# Side-chain swaps at a nanobody interface with a rubrerythrin domain

The binder covers a helical surface of a rubrerythrin diiron-binding domain-containing protein from unclassified Chlamydiota, where nonpolar side chains lie among polar and charged ones.

Target sequence: MISKEDAKNYLKKMLQIEIGMYNGYKDLDLKVKDPEFKTIFQKLMKDETEHAELVRKLMDLLDKSVK

Starting nanobody (VHH): QVQLVESGGGLVQPRGSLRLSCAASGFTLDNSLVSWYRQAPGKEREMVSTILWSSSPTNYSDSVKGRFTISRDNAKNTVYLHMNSLKPEDTAVYYCNAISEDDTPWGQGTQVTVSS

Backbone model:
Amino acid sequence: MISKEDAKNYLKKMLQIEIGMYNGYKDLDLKVKDPEFKTIFQKLMKDETEHAELVRKLMDLLDKSVK
Amino acid sequence: QVQLVESGGGLVQPRGSLRLSCAASGFTLDNSLVSWYRQAPGKEREMVSTILWSSSPTNYSDSVKGRFTISRDNAKNTVYLHMNSLKPEDTAVYYCNAISEDDTPWGQGTQVTVSS
Repeated sequence: MISKEDAKNYLKKMLQIEIGMYNGYKDLDLKVKDPEFKTIFQKLMKDETEHAELVRKLMDLLDKSVK
Repeated sequence: QVQLVESGGGLVQPRGSLRLSCAASGFTLDNSLVSWYRQAPGKEREMVSTILWSSSPTNYSDSVKGRFTISRDNAKNTVYLHMNSLKPEDTAVYYCNAISEDDTPWGQGTQVTVSS
């Protein structure tokens, strides 16, 4: 059984990974000029934003949990 | 050094307003999740509001929804908590926390006291 504190630490680490991936694609988007590459990097940035929001929601649910 | 500093707390009358600031140094907030928490004496620290980077939705606890607004100013590397319609039950030390790619700092806290 995972403790509430251990679960929080895992979710914080997962959020940091999503932030890192978002930052990576943002940096690539700023450095490339080809619009087809930019479109794909911007889609990947959007996907990472959605992933980060879901991790945040999991963290919120954990904070509200009785156990 | 990576640091968050809260400011703007104080003593206020019921139904009053305050603006809290959370200013970062040593890193930028523009790709961070920033949250406000509060802790009243004898109670657990609770989430108040959260904001992702500028295009993301904001979130609020039920106890503050409609009264508090979180915002960010990336040019000033600062996140704000606009508190309106304050009640005695809002009395607490307010903390900000940031989760960035590499760091998860907390501020020292700022006291908000709503007189009864």

All structures and binding effects here are computational estimates that await testing by experiment. Numbering is sequential along each chain. Every swap is in the binder, and each mutant is compared with the template, the best design up to that point.

## CDR2 and CDR3 across the helices

L52Y+W53I+I99K is predicted to weaken binding greatly. In the template, L52 meets target E53, I99 meets target L15, and W53 covers target I19, Y22, T49 and A52, with a hydrogen bond to T49. The mutant has no reliable pose; disturbed packing is a plausible cause, but no single swap can be blamed.

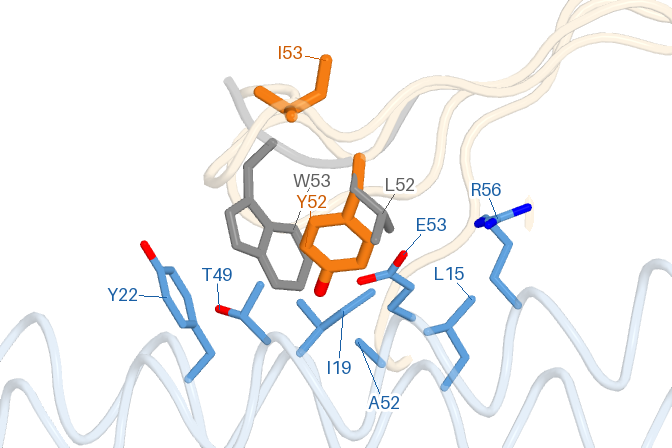
W53I and L52Y are laid onto the template's pose, with old side chains gray, new ones orange, and target residues, including I19, Y22 and E53, blue. Each close-up shows one of several predicted models, with close polar atoms joined by dashes; the discussion ignores those that don't recur across predictions.

W53V+E101T is far inferior by the score and cannot be placed confidently on the target. Both side chains shorten, which may cost the broad contact of W53 and the hydrogen bond from E101 to target N23.

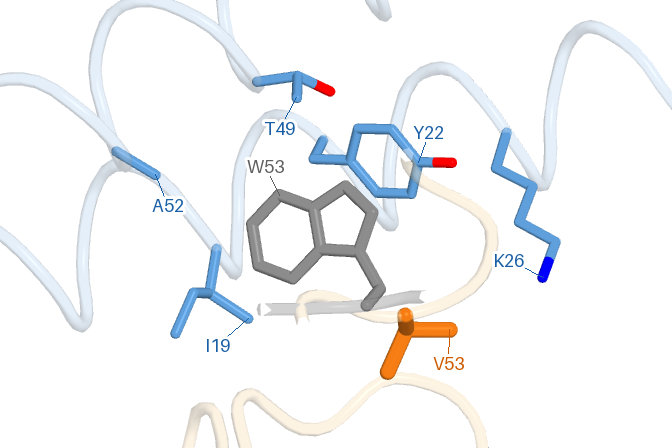
W53V is shown with target I19, Y22, T49 and A52.

D102E leaves predicted binding essentially unchanged, and the template stays. Either acid only grazes target Q16, so the added length appears to offer nothing.

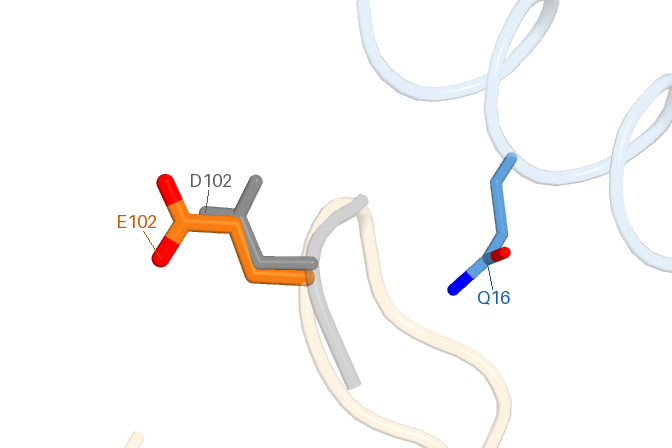
D102E appears beside target Q16.

N59V+E101L is predicted to weaken binding. Valine gives up the contact of N59 with target R56 and its hydrogen bond to target D60. L101 trades target G20 and N23 for contact with I19 and a backbone hydrogen bond to Q16. New contacts elsewhere, including a bond from binder Y37 to target R56, apparently fail to compensate.

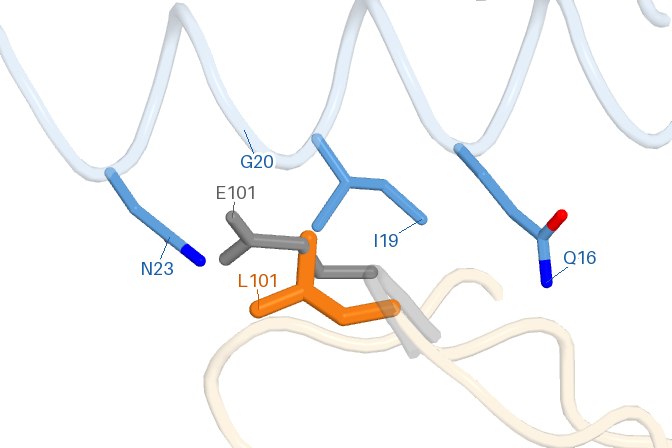
E101L is drawn with target Q16, I19, G20 and N23.

With P57I+S100Y+E101R, the design is far inferior by the score. Template P57 rests against target E53, while the S100 backbone and E101 bond to target Q16 and N23, respectively. Bulkier residues might crowd CDR3, but there is no dependable pose to check this against.

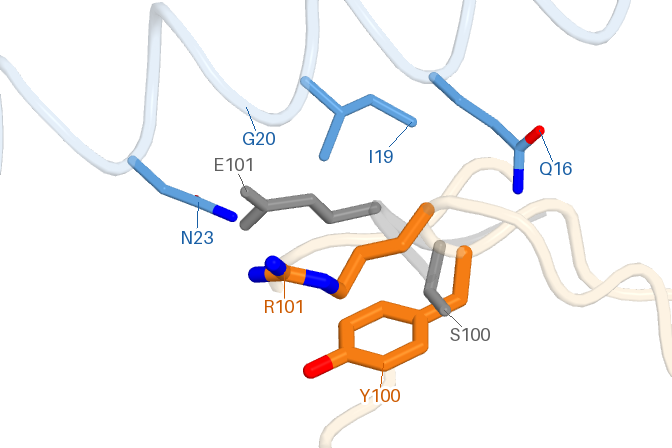
E101R and S100Y are overlaid on the template's pose near target Q16, I19, G20 and N23.

## The loops near target K12 and Y22

S54G+T104D is predicted to strengthen binding and becomes the template. Neither serine nor glycine at CDR2 position 54 makes a steady contact here. In CDR3, T104 only brushes target Q16, whereas D104 lies against target K12 and forms a salt bridge. That charge pair is the likelier source of the gain, although the swaps arrive together.

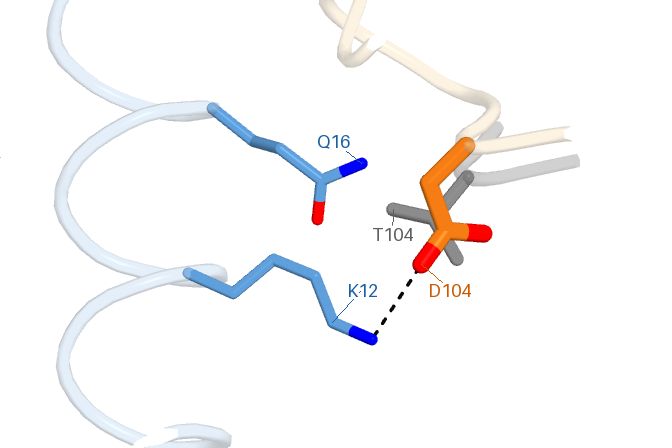
T104D is shown with target K12 and Q16.

D104V is inferior by the score. Valine cannot pair with target K12 and only skims Q16, so this single swap supports a contribution from the aspartate's charge.

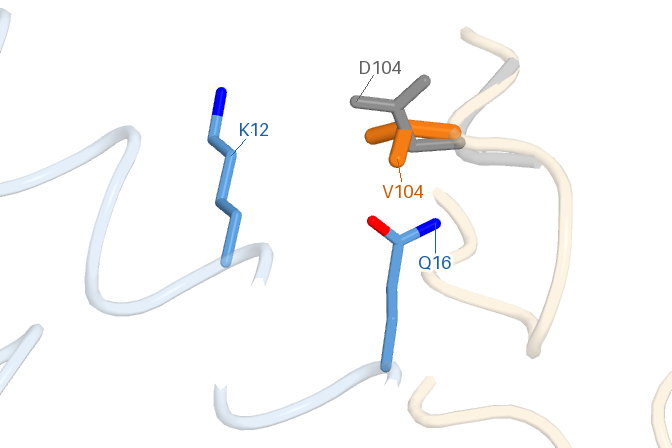
D104V appears beside target K12 and Q16.

W53L+E101A+D102S is superior by the score, and all three swaps carry forward. L53 keeps contact with target I19, Y22 and T49, but loses A52 and the hydrogen bond to T49. Binder positions 101 and 31 both lose hydrogen bonds to target N23, and A101 and S102 touch the target only lightly. These contacts do not explain the gain.

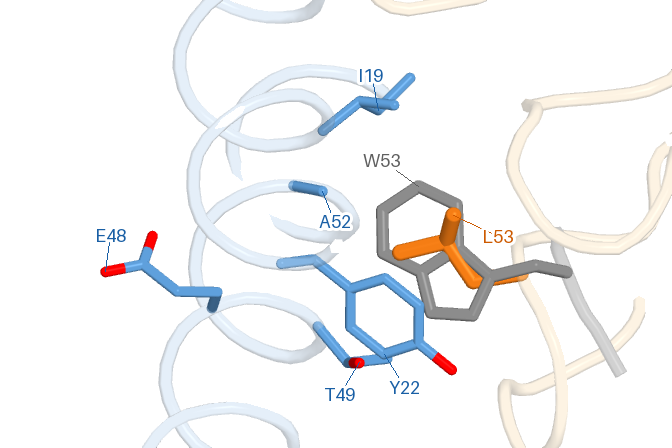
W53L is drawn with target I19, Y22, T49 and A52.

## Around target T49, E53 and R56

L33Y, in CDR1, is predicted to weaken binding sharply. Tyrosine retains leucine's contacts with target L15 and R56, reaches A52, and hydrogen-bonds to E53 and R56. However, binder N59 loses its hold on target R56, and binder L52 loses target A52. The larger ring seems to make its contacts at its neighbors' expense.

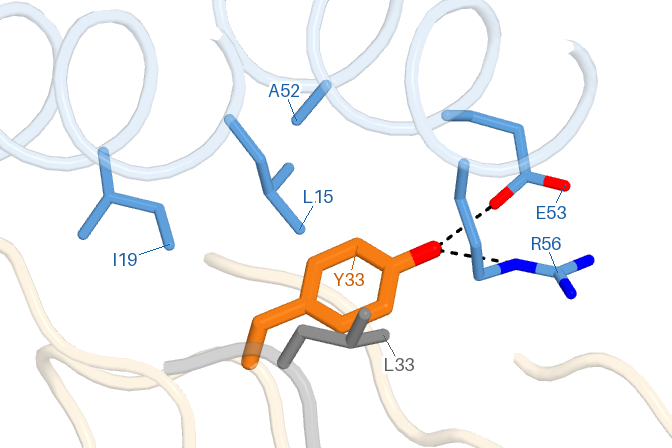
L33Y is shown among target L15, A52, E53 and R56.

L53F+S102D+D104T is inferior by the score. F53 adds contact with target A52, and position 102 remains peripheral. T104 still touches target K12 but lacks the salt bridge, and binder N59 loses a hydrogen bond to target E53. The missing charge echoes D104V, though it is not isolated here.

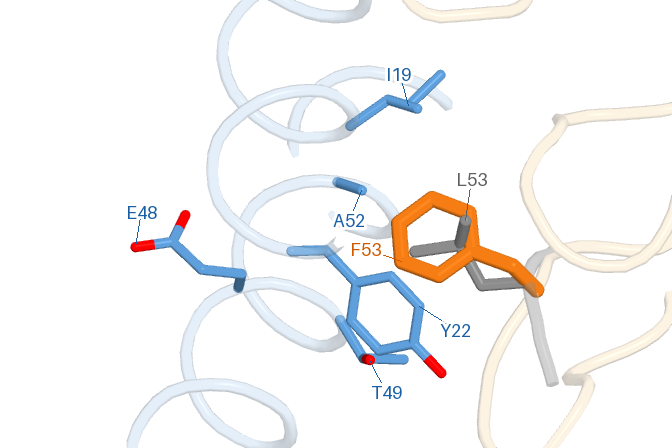
L53F appears with target I19, Y22, T49 and A52.

P57L is predicted to strengthen binding and enters the template. Both residues lie against target E53, so the contacts leave the gain unexplained. Leucine may fit better along the glutamate's nonpolar stem, or relieve proline's constraint on the CDR2 backbone.

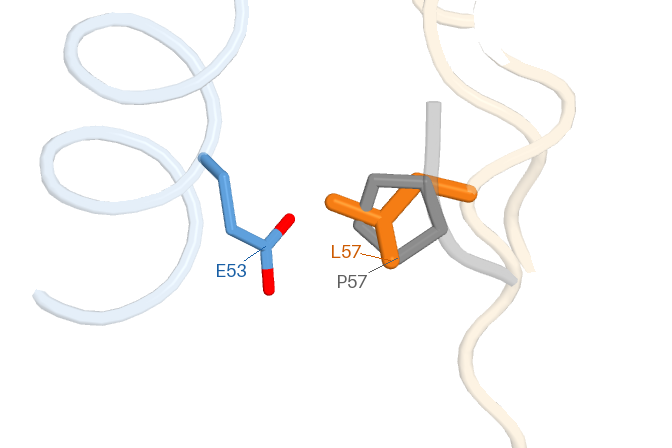
P57L is drawn beside target E53.

By the score, G54V is inferior. In this template, the G54 backbone hydrogen-bonds to target Y22; valine instead presses against target Y22 and T49. Binder D30 loses its salt bridge to target K26, and binder N31 its hydrogen bond to the same lysine. New bonds from N31 to target N23 and from S55 to target E53 suggest that the added bulk shifts both loops.

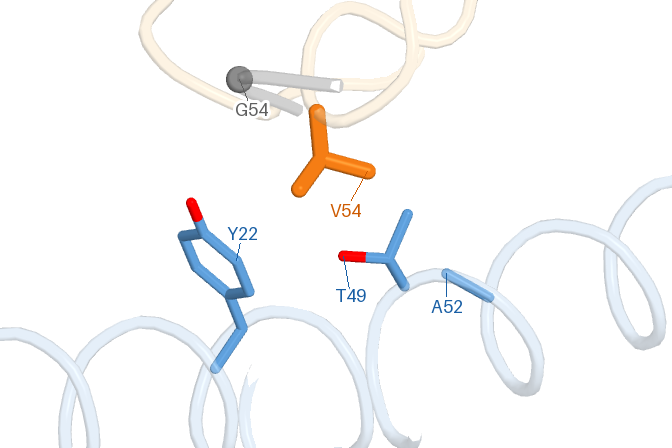
G54V is shown with target Y22, T49 and A52.

## Along the target helix from K12 to D27

S55N+I99V+D103G is predicted to weaken binding substantially, and its placement is uncertain. Template S55 and D103 hardly reach the target, whereas I99 contacts target K12, L15 and Q16. Shortening I99 may loosen that packing, and glycine may make CDR3 more mobile, but the effects cannot be separated.

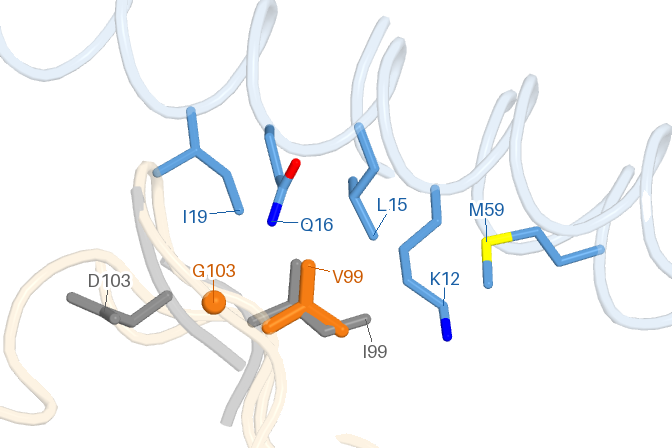
I99V and D103G appear with target K12, L15 and Q16.

N31R is far inferior by the score. Arginine keeps contact with target N23 and replaces the hydrogen bond to target K26 with a backbone bond to N23 and a salt bridge to D27. Meanwhile, binder N59 loses its bond to target R56, and I99 shifts from target K12 toward I19. The local gain may unsettle the wider interface.

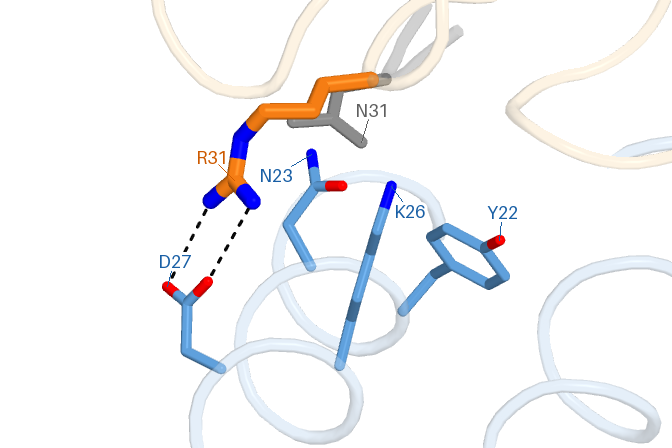
N31R is drawn with target Y22, N23, K26 and D27.

L52E+L53I+D104Y is predicted to weaken binding severely, with no trustworthy pose. It puts an acid where L52 meets target T49, A52 and E53, reshapes the side chain facing target I19 and Y22, and removes the charge partner of target K12. Repulsion from E53 is one of several possible causes.

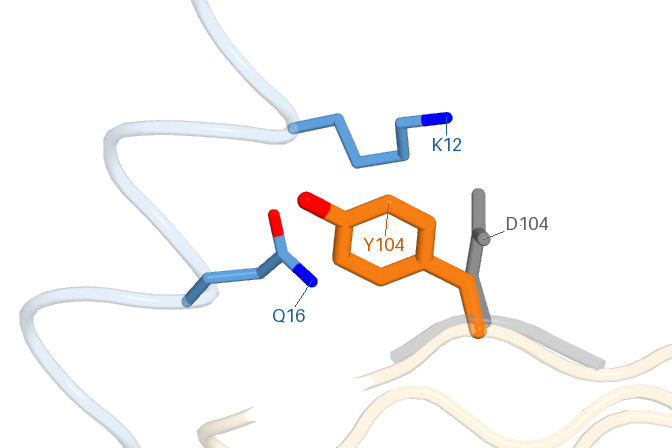
D104Y is laid onto the template's pose beside target K12 and Q16.

D103Q is about level with the template by the score and is not retained. Both residues make only glancing contact with target Q16, suggesting that this charge matters little.

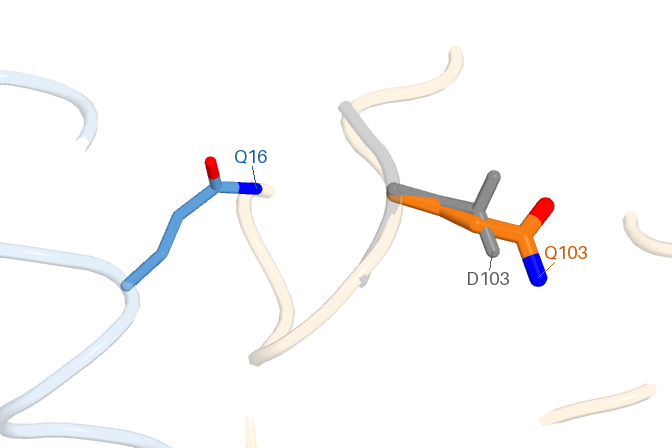
D103Q appears beside target Q16.

## The whole interface

The best design carries W53L+S54G+P57L+E101A+D102S+T104D. It is far superior to the start by the score, and its interface is predicted with confidence.

Final sequence: QVQLVESGGGLVQPRGSLRLSCAASGFTLDNSLVSWYRQAPGKEREMVSTILLGSSLTNYSDSVKGRFTISRDNAKNTVYLHMNSLKPEDTAVYYCNAISASDDPWGQGTQVTVSS

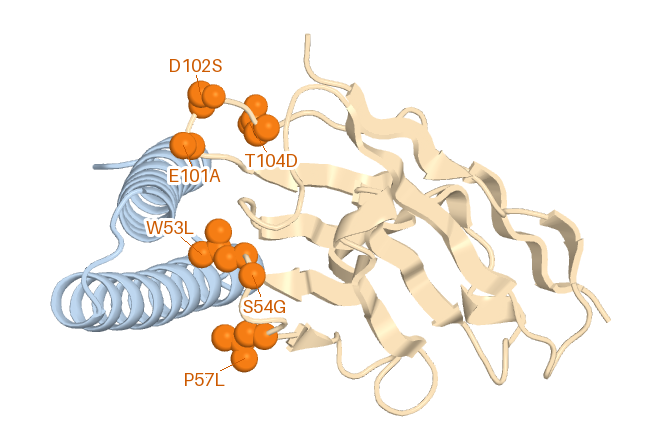
The final complex shows the target in pale blue, the binder in pale orange, and side chains that differ from the start as orange spheres.

The predictions favor a nonpolar CDR2 surface, with leucines at binder positions 52, 53 and 57 covering target I19, Y22, T49, A52 and E53, and glycine at 54 leaving room beside Y22. In CDR3, they favor keeping I99 against target K12, L15 and Q16, with an acid at 104 to pair with K12. Binder L33, T50 and N59 surround target R56, D30 and N31 hold target K26, and the S100 backbone bonds to target Q16. Binder positions 102 and 103 tolerate the modest polar swaps tested alone.

The predictions disfavor the bulkier residues tried at binder positions 31, 33 and 54, and loss of the charge at 104. Isoleucine or valine at 53 also warrants caution, although both appear only alongside other swaps. On this modelled surface, a new hydrogen bond or salt bridge is no assurance of improvement when established contacts are lost elsewhere.